Mutating an antibody Fv against an AcrR family regulator

The target is a DNA-binding transcriptional regulator of the AcrR family, from Enterobacteriaceae.

Target sequence: MAISDTNRLRPPMQRRGHLRVQKILDAAAEIISDISIEKLTIQEVAKRSGTAPGSLYHFFPDIESVKASLKHSFDNKISEMLGAIKNKHVEQDWYSLPAGDLINTIFQPYANFLIENKAYLPLLLRINPDFTQSEFLAFLIYILECRNRNVAKSEIIREANFLHSLAIGTLQQAFQRDNTLPYEFIPKILHALALYLESTEVQLVKSE

Starting Fv, with each chain numbered sequentially: VH: EVTLKESGPALVKPTQTLTLTCTFSGFSANTFGLQVGWIRQPPGKALEWLANIYRNDKKLYNPSLKNRLTISKDTSKNQVVLTMTNMDPVDTATYYCARAQRGLFAVWGQGTMVTVSS VL: DIQMTQSPSSLSASVGDRVTITCLASEDIYDYLAWYQQKPGKAPKLLIYAARILLSGVPSRFSGSGSGTDYTLTISSLQPEDFATYYCQQGDDTPLTFGGGTKVEIK

A model of the two together, with the target as the first chain:
Amino acid sequence: MAISDTNRLRPPMQRRGHLRVQKILDAAAEIISDISIEKLTIQEVAKRSGTAPGSLYHFFPDIESVKASLKHSFDNKISEMLGAIKNKHVEQDWYSLPAGDLINTIFQPYANFLIENKAYLPLLLRINPDFTQSEFLAFLIYILECRNRNVAKSEIIREANFLHSLAIGTLQQAFQRDNTLPYEFIPKILHALALYLESTEVQLVKSE
Amino acid sequence: EVTLKESGPALVKPTQTLTLTCTFSGFSANTFGLQVGWIRQPPGKALEWLANIYRNDKKLYNPSLKNRLTISKDTSKNQVVLTMTNMDPVDTATYYCARAQRGLFAVWGQGTMVTVSS
Amino acid sequence: DIQMTQSPSSLSASVGDRVTITCLASEDIYDYLAWYQQKPGKAPKLLIYAARILLSGVPSRFSGSGSGTDYTLTISSLQPEDFATYYCQQGDDTPLTFGGGTKVEIK
């Protein structure tokens, strides 16, 4: 779907509704990031967004609809991020890039996204804890298929889940401990992922 | 360091079954994406792929030989075994095992020459 | 089965020469192409994968190019240690198949 074309054609009254929806979603994200997802209620979102509860119910019948809409907003940002990555590459790159370059190409933007959107992981872990709807994980699975022809799909999915879990699990713990720790951990996570992937792909390199 | 070594008989009579063992070190047969493969090369001729085995015990065989080939692994011994039935003089070749990954053969054993004659 | 046709089957060259070896696939193999070097009495050695990526330790005088069905190995300035037989191999689909080989000999 051409989402950008749809947005270009919005009338002014729809723009006001769009801005109010964005305020509500921003407030929800702030509650999750600054306090916790357990504190995410209609009352807290209304208070933080400056929206009367009656007006909020006009847009969202319950807190679950707020969560779903916020997830959709994050999913759109993930799609845009993946699009930017894909536009800079040809399909053969997913097979041919050295493991380190691949990890930096794919996981560095994802890590940046997670740092900039701290509500994403708590929300997604509540709604989709196995990440079956993750476009990032789907793309990682596709990349591993390109790199591992004639390997069973179930083995590819298991490996992709391992790589993803290593990254997000480590970052989740860092977020819970210290606002600066995620920035310290990201280069280490990328290094560890690169070494791990390299160890499964090329064993010809002798120690230097 | 990754190494592989082939062992088995140097001489086999026609109709007999050939059993070759590949013993490897420096990696586990259970490593993700890893396959161990067998390739042969008749004297003075091109390389021919025979079979691969994955860590999950999935097996791939050259279709032209599949009724004659069996590949198996013993993870505890770091070994892969190839069995080829009904040997014929045309099967005389050097047999290699190799670490297979991503559709290519990155590390090869030294090879073992198998002669099939009466 | 994907057939790999390699040419020439042999060539004679002098040290310093530029050598070009071609490999034709019977169908598109999407750059899943490897090149191997084999010296007499030795196992093949992987030089290039993904049509053009050199393995660590492979001299820069070796290069790979091509796409689709047409692939080329080039040695820009032949050295004494490069006299060997070279094989291409497709990794796109089973059965995995090799070219017939190109023997590079001293002129």
């Amino acid at each position: 779907m051409a989402i950008s074309d749809t947005n270009r054609l919005r009338p002014p009254m729809q723009r006001r509704g769009h801005l109010r929806v964005q305020k509500i979603l921003d407030a929800a994200a702030e509650i999750i990031s600054d306090i916790s997802i357990e504190k995410l209620t209609i009352q807290e979102v209304a208070k933080r967004s400056g929206t009367a509860p009656g007006s909020l119910y006009h847009f969202f019948p319950d807190i679950e609809s707020v969560k779903a809409s916020l997830k959709h907003s994050f999913d759109n940002k993930i799609s845009e991020m993946l699009g930017a990555i894909k536009n800079k590459h040809v399909e053969q790159d997913w097979y041919s890039l050295p493991a380190g370059d691949l990890i930096n190409t794919i996981f560095q933007p994802y890590a940046n996204f997670l740092i900039e959107n701290k509500a994403y992981l708590p929300l997604l872990l509540r709604i989709n804890p196995d990440f079956t709807q993750s476009e990032f994980l789907a793309f990682l699975i596709y990349i591993l298929e390109c790199r591992n022809r004639n390997v069973a799909k179930s083995e590819i999915i298991r490996e992709a889940n391992f790589l993803h879990s290593l990254a997000i699990g480590t970052l989740q713990q860092a977020f819970q401990r210290d606002n600066t720790l995620p920035y310290e951990f990201i280069p280490k996570i990328l290094h560890a992922l690169a070494l791990y992937l390299e160890s499964t792909e090329v064993q010809l390199v002798k120690s230097e | 360091e990754v190494t592989l070594k082939e062992s088995g008989p140097a001489l086999v009579k026609p109709t007999q079954t050939l059993t070759l063992t590949c013993t490897f070190s420096g990696f586990s047969a259970n490593t993700f994406g890893l396959q161990v493969g067998w390739i042969r090369q008749p004297p003075g001729k091109a390389l021919e792929w025979l079979a691969n085995i994955y860590r999950n015990d999935k097996k791939l065989y050259n279709p032209s030989l599949k009724n004659r080939l069996t590949i198996s692994k013993d993870t505890s011994k770091n070994q892969v075994v190839l069995t080829m039935t009904n040997m014929d003089p045309v099967d005389t070749a050097t047999y290699y095992c190799a670490r297979a990954q991503r559709g290519l053969f990155a590390v090869w054993g030294q090879g073992t020459m198998v002669t099939v004659s009466s | 089965d994907i057939q790999m046709t390699q040419s020439p089957s042999s060539l004679s060259a002098s040290v310093g020469d530029r050598v070009t070896i071609t490999c034709l696939a019977s169908e598109d193999i999407y750059d899943y192409l490897a090149w191997y070097q084999q010296k007499p009495g030795k196992a093949p050695k992987l030089l290039i994968y993904a049509a053009r990526i050199l393995l660590s330790g492979v001299p820069s005088r070796f290069s790979g190019s091509g796409s689709g069905t047409d692939y080329t190995l080039t040695i820009s300035s032949l050295q004494p240690e490069d006299f060997a037989t070279y094989y291409c191999q497709q990794g796109d689909d089973t059965p995995l198949t090799f070219g017939g080989g190109t023997k590079v000999e001293i002129k």

All structures and binding effects here are computed predictions that only experiments could confirm.

Trial 1 makes VL D31N in CDR-L1, and predicted binding is unchanged. Asp31 rests against target Gln92, and Asn31 keeps that contact while adding a hydrogen bond. The extra bond brings no clear benefit, so the starting design remains the running best.

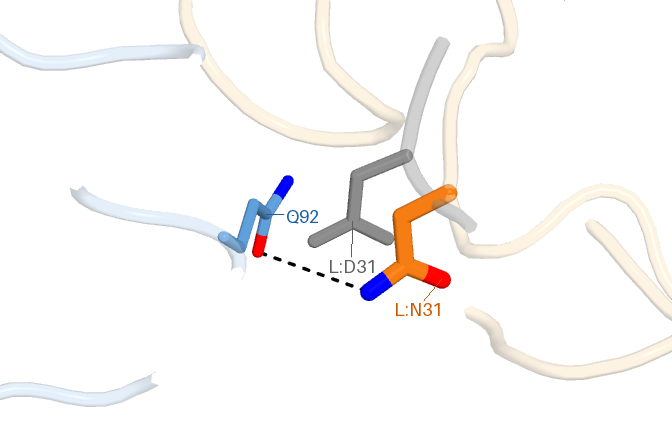
VL D31N beside target Gln92, with the old side chain gray, the new one orange and the target blue. Only one of the repeated predictions is pictured each time, with dashes for its possible hydrogen bonds; the text goes by what most predictions agree on, which may be fewer bonds.

Trial 2 combines VL L55F and VL S56N in CDR-L2, and the pair is predicted to weaken binding. Leu55 lies against target Leu204, while Ser56 only grazes target Val205. The variant has no reliable modelled pose, and neither mutation can be blamed individually.

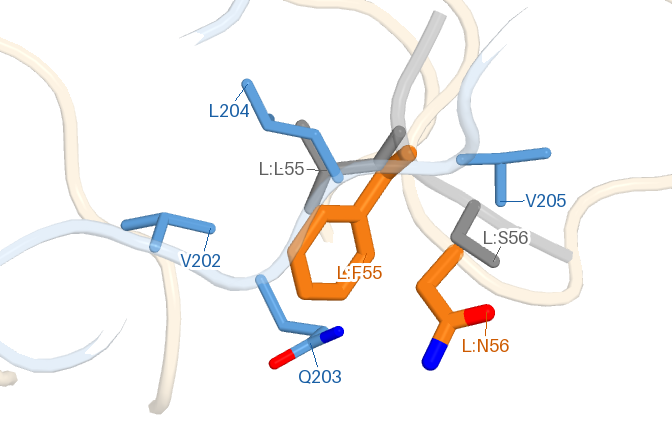
VL L55F and S56N with target Val202, Gln203, Leu204 and Val205.

Trial 3, VH F32R in CDR-H1, gives a large predicted loss. The Phe32 ring nestles among target Asn148, Glu155, Ile156, Glu159 and Thr200. The two glutamates might seem to invite arginine, but the variant cannot be placed with confidence, suggesting that the ring's packing matters more than an opposite charge.

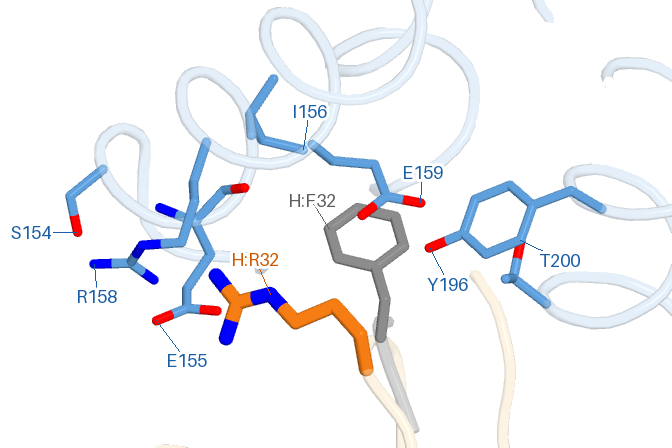
VH F32R laid onto the earlier pose, near target Glu155, Ile156, Glu159 and Thr200.

In trial 4, VH Q101F in CDR-H3 leaves predicted binding about the same. Gln101 hydrogen-bonds to the backbone of target Thr200 and Glu201, whereas Phe101 leans on Glu201 and Val202. New packing may offset the lost bonds. Gln101 is retained.

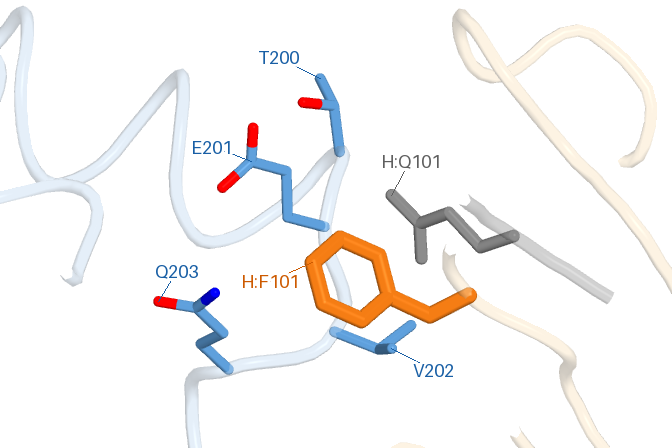
VH Q101F with target Thr200, Glu201, Val202 and Gln203.

Trial 5 tests VL L55M, which ranks lower than the running best. No dependable pose shows what becomes of the contact with target Leu204. Methionine is also hydrophobic, so leucine's compact, branched shape may be what suits this spot.

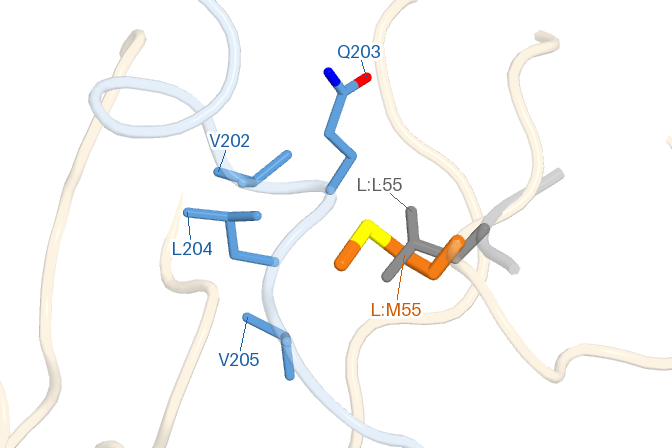
VL L55M with target Val202, Gln203, Leu204 and Val205.

With VH F32L in trial 6, predicted binding is sharply reduced. The variant's placement is uncertain, but leucine probably cannot cover the surface that phenylalanine spans between target Asn148, Ile156 and Thr200. Hydrophobicity alone appears insufficient.

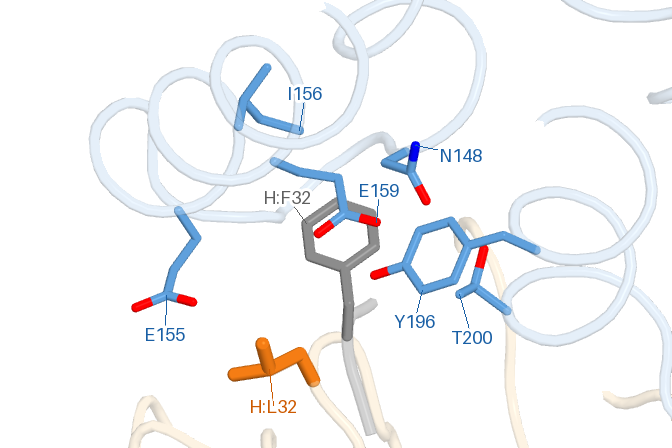
VH F32L laid onto the earlier pose, near target Asn148, Ile156, Glu159 and Thr200.

Trial 7 introduces VH N56E in CDR-H2, and predicted binding is improved. Asn56 simply touches target Glu155. The longer glutamate keeps that contact and reaches the backbone of target Ala152 with a hydrogen bond, while VH Thr31 gains contact with target Thr200. These additions seem to outweigh placing a negative charge beside Glu155. The variant becomes the running best.

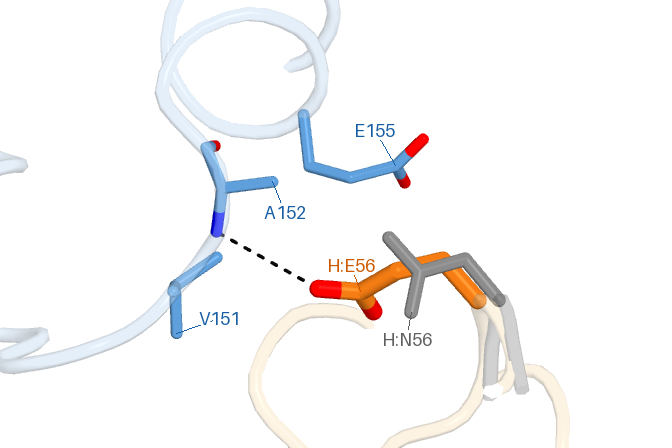
VH N56E with target Val151, Ala152 and Glu155.

Trial 8, VH Y54L in the same loop, is predicted to strengthen binding. Tyr54 covers target Asn150 and Val151 and hydrogen-bonds to the Asn150 backbone, while Leu54 keeps only the Val151 contact. The explanation may lie with its neighbors: VH Glu56 leaves target Glu155 for a salt bridge with target Arg158, and VH Arg55 and Lys58 settle against target Glu155 and Ala152, respectively. A residue can lose contacts while its loop gains them. Y54L is carried forward with N56E.

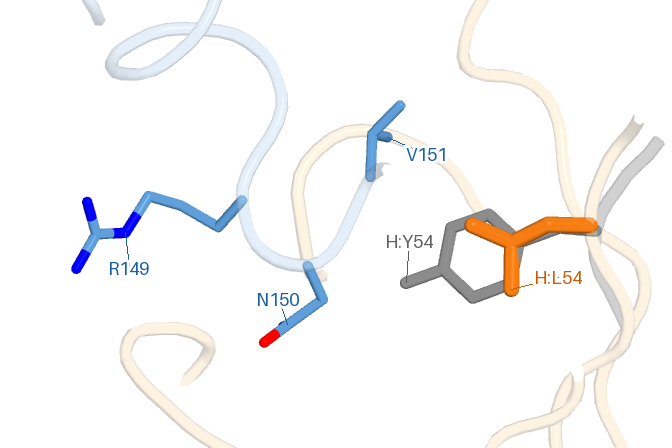
VH Y54L with target Arg149, Asn150 and Val151.

Trial 9 makes VL L96I in CDR-L3, with no appreciable change in predicted binding. Leu96 only brushes target Asn150, and Ile96 has no consistent target contact, so little seems to be at stake. Leu96 stays.

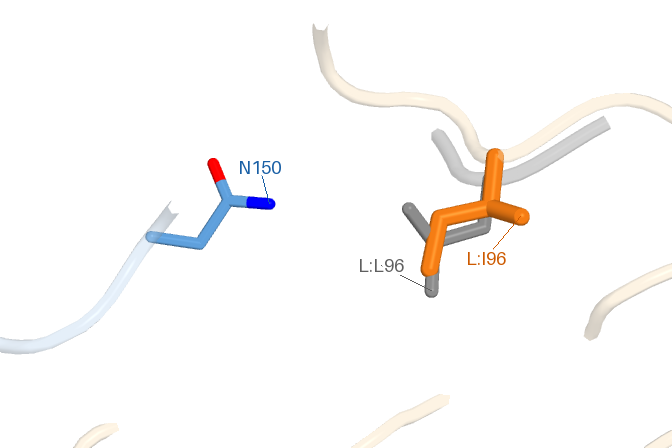
VL L96I with target Asn150.

Trial 10 pairs VH F32H with VH R102L and is predicted to destabilize the complex greatly. In the running best, Arg102 of CDR-H3 hydrogen-bonds to the backbone of target Tyr95 and Arg147 and forms a salt bridge with target Glu201. A leucine side chain can do neither. However, Phe32 is replaced too and no trustworthy pose emerges, so the cost of R102L itself is unknown.

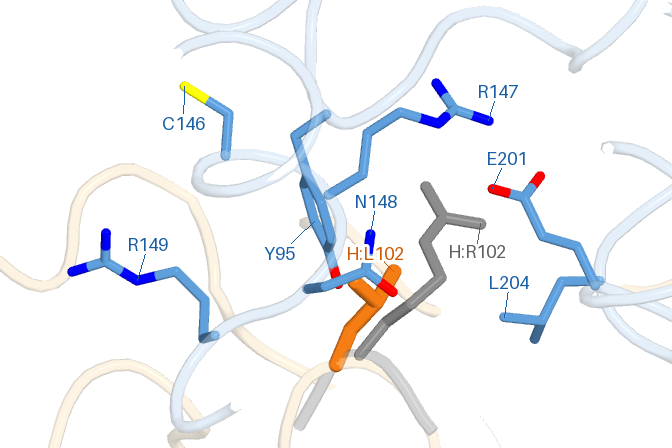
VH R102L laid onto the earlier pose, near target Tyr95, Arg147, Glu201 and Leu204.

In trial 11, VH F32M ranks far lower. Met32 still touches target Asn148, Glu155 and Glu159 and makes a backbone hydrogen bond with Thr200, but the packing against Ile156 and Thr200 is gone. VH Thr31 also loses its contact with Thr200. A flexible chain seems a poor substitute for a broad, rigid ring.

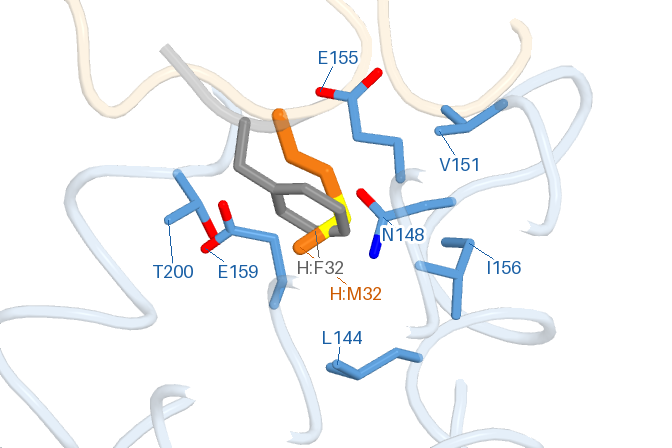
VH F32M with target Asn148, Glu155, Ile156, Glu159 and Thr200.

Trial 12 tries VL D93N in CDR-L3, and predicted binding is unchanged. Both residues make only glancing contact with target Asn150, which may explain why removing the charge matters little. The mutation is not kept.

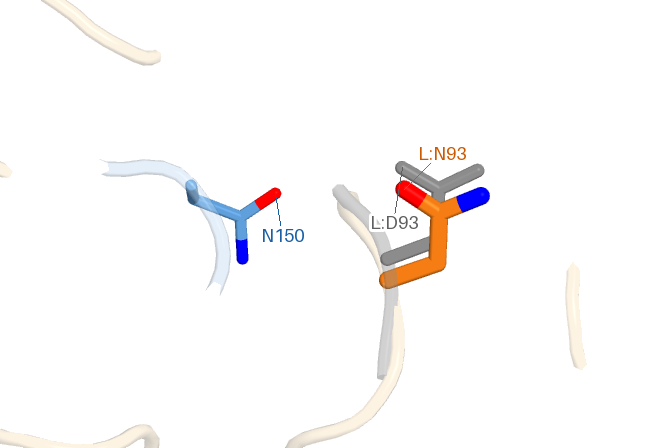
VL D93N with target Asn150.

Trial 13, VH R99W in CDR-H3, ranks about level with the running best. Arg99 touches target Val202, whereas Trp99 finds no lasting partner on the target. That contact may be minor, or shifts elsewhere may compensate, such as VL Tyr30 settling against target Gln92. Arg99 remains.

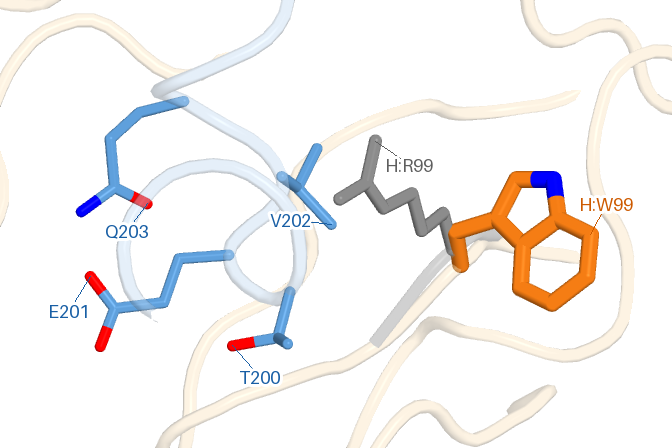
VH R99W with target Thr200, Glu201, Val202 and Gln203.

VH F32S, in trial 14, is predicted to weaken binding severely. There is no reliable structure to inspect, but a small, polar serine would presumably leave most of the ring's space beside target Ile156 empty.

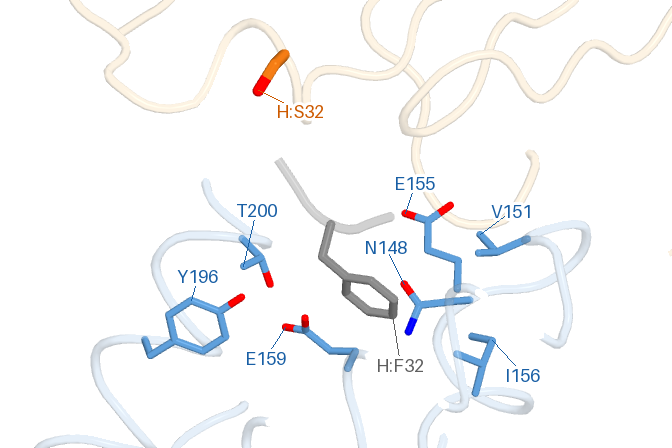
VH F32S laid onto the earlier pose, near target Asn148, Ile156, Glu159 and Thr200.

Trial 15 combines VH K58L in CDR-H2 with VL Y49W in the framework, for a predicted loss. Leu58 keeps lysine's contact with target Ala152 and adds Glu155, but gives up a hydrogen bond to the target Asn150 backbone. Trp49 stays on target Tyr95 and adds Ser96, but loses tyrosine's packing and backbone hydrogen bond with target Leu204. The salt bridge from VH Glu56 to target Arg158 also disappears. The lost polar contacts are a plausible cause, though the two mutations' effects cannot be separated.

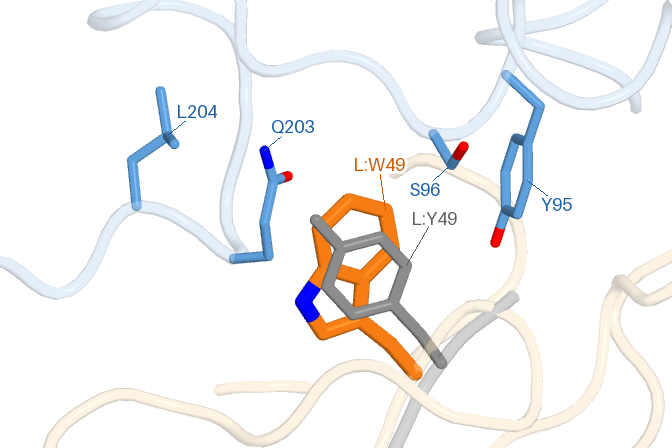
VL Y49W with target Tyr95, Ser96, Gln203 and Leu204.

Trial 16 combines VH L54F with VL Y30R in CDR-L1, for a predicted gain. Phe54 covers target Asn150 as well as Val151, where leucine reaches only Val151. Tyr30 hardly meets target Gln92, while Arg30 hydrogen-bonds to it through its own backbone, although the new positive charge sits near target Arg149. VH Glu56 trades its salt bridge with target Arg158 for a bond to the Ala152 backbone. Either mutation or both could be responsible, and both enter the running best.

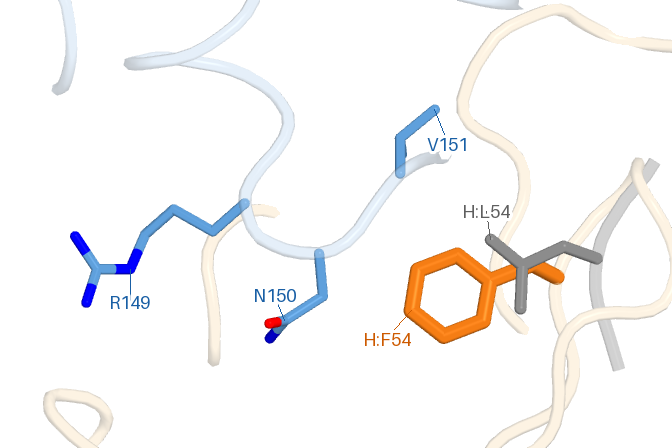
VH L54F with target Arg149, Asn150 and Val151.

Trial 17 makes VH F32H alone, and predicted binding is greatly reduced. Phe32 sits against target Asn148, Glu155, Ile156 and Glu159, and the variant yields no convincing pose. Histidine is a ring too, but probably too small and polar. This mutation could therefore explain the loss in trial 10 without any contribution from R102L.

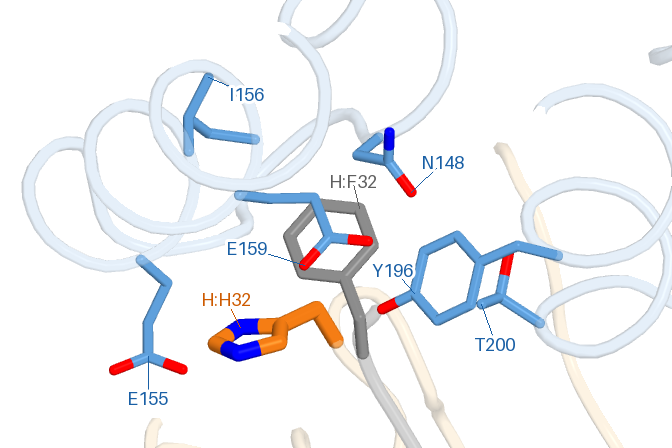
VH F32H laid onto the earlier pose, near target Asn148, Glu155, Ile156 and Glu159.

The best design overall comes from trial 16 and differs from the start by VH Y54F, VH N56E and VL Y30R. It ranks far higher than the start, and its interface is predicted with moderate confidence.

Final sequence: VH: EVTLKESGPALVKPTQTLTLTCTFSGFSANTFGLQVGWIRQPPGKALEWLANIFREDKKLYNPSLKNRLTISKDTSKNQVVLTMTNMDPVDTATYYCARAQRGLFAVWGQGTMVTVSS VL: DIQMTQSPSSLSASVGDRVTITCLASEDIRDYLAWYQQKPGKAPKLLIYAARILLSGVPSRFSGSGSGTDYTLTISSLQPEDFATYYCQQGDDTPLTFGGGTKVEIK

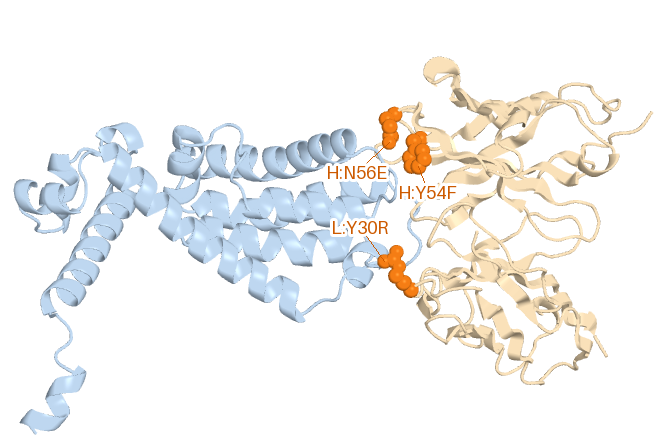
The final complex, with the target pale blue, the Fv pale orange and the side chains that differ from the start as orange spheres.

Against this target, the predictions most clearly favor phenylalanine at VH 32, set against the helix bearing target Glu155, Ile156 and Glu159. Arginine, leucine, methionine, serine and histidine all bring large predicted losses there. In CDR-H2, they favor glutamate at VH 56, within reach of target Ala152 or Arg158, and a hydrophobic side chain at VH 54 against target Val151. Leucine outranks tyrosine at that position, while phenylalanine is supported only together with VL Arg30.

The modelled interface also relies on salt bridges from VH Arg55 to target Glu155, VH Arg102 to target Glu201 and VL Asp92 to target Arg149, and on VL Tyr32 against target Tyr95, though none is tested in isolation. The mutations tried at VH 99 and 101 and VL 31, 93 and 96 make little difference. The predictions favor keeping VL Leu55 against target Leu204, avoiding the joint replacement of VH Lys58 and VL Tyr49, which both bond to the target backbone, and above all leaving VH Phe32 in place.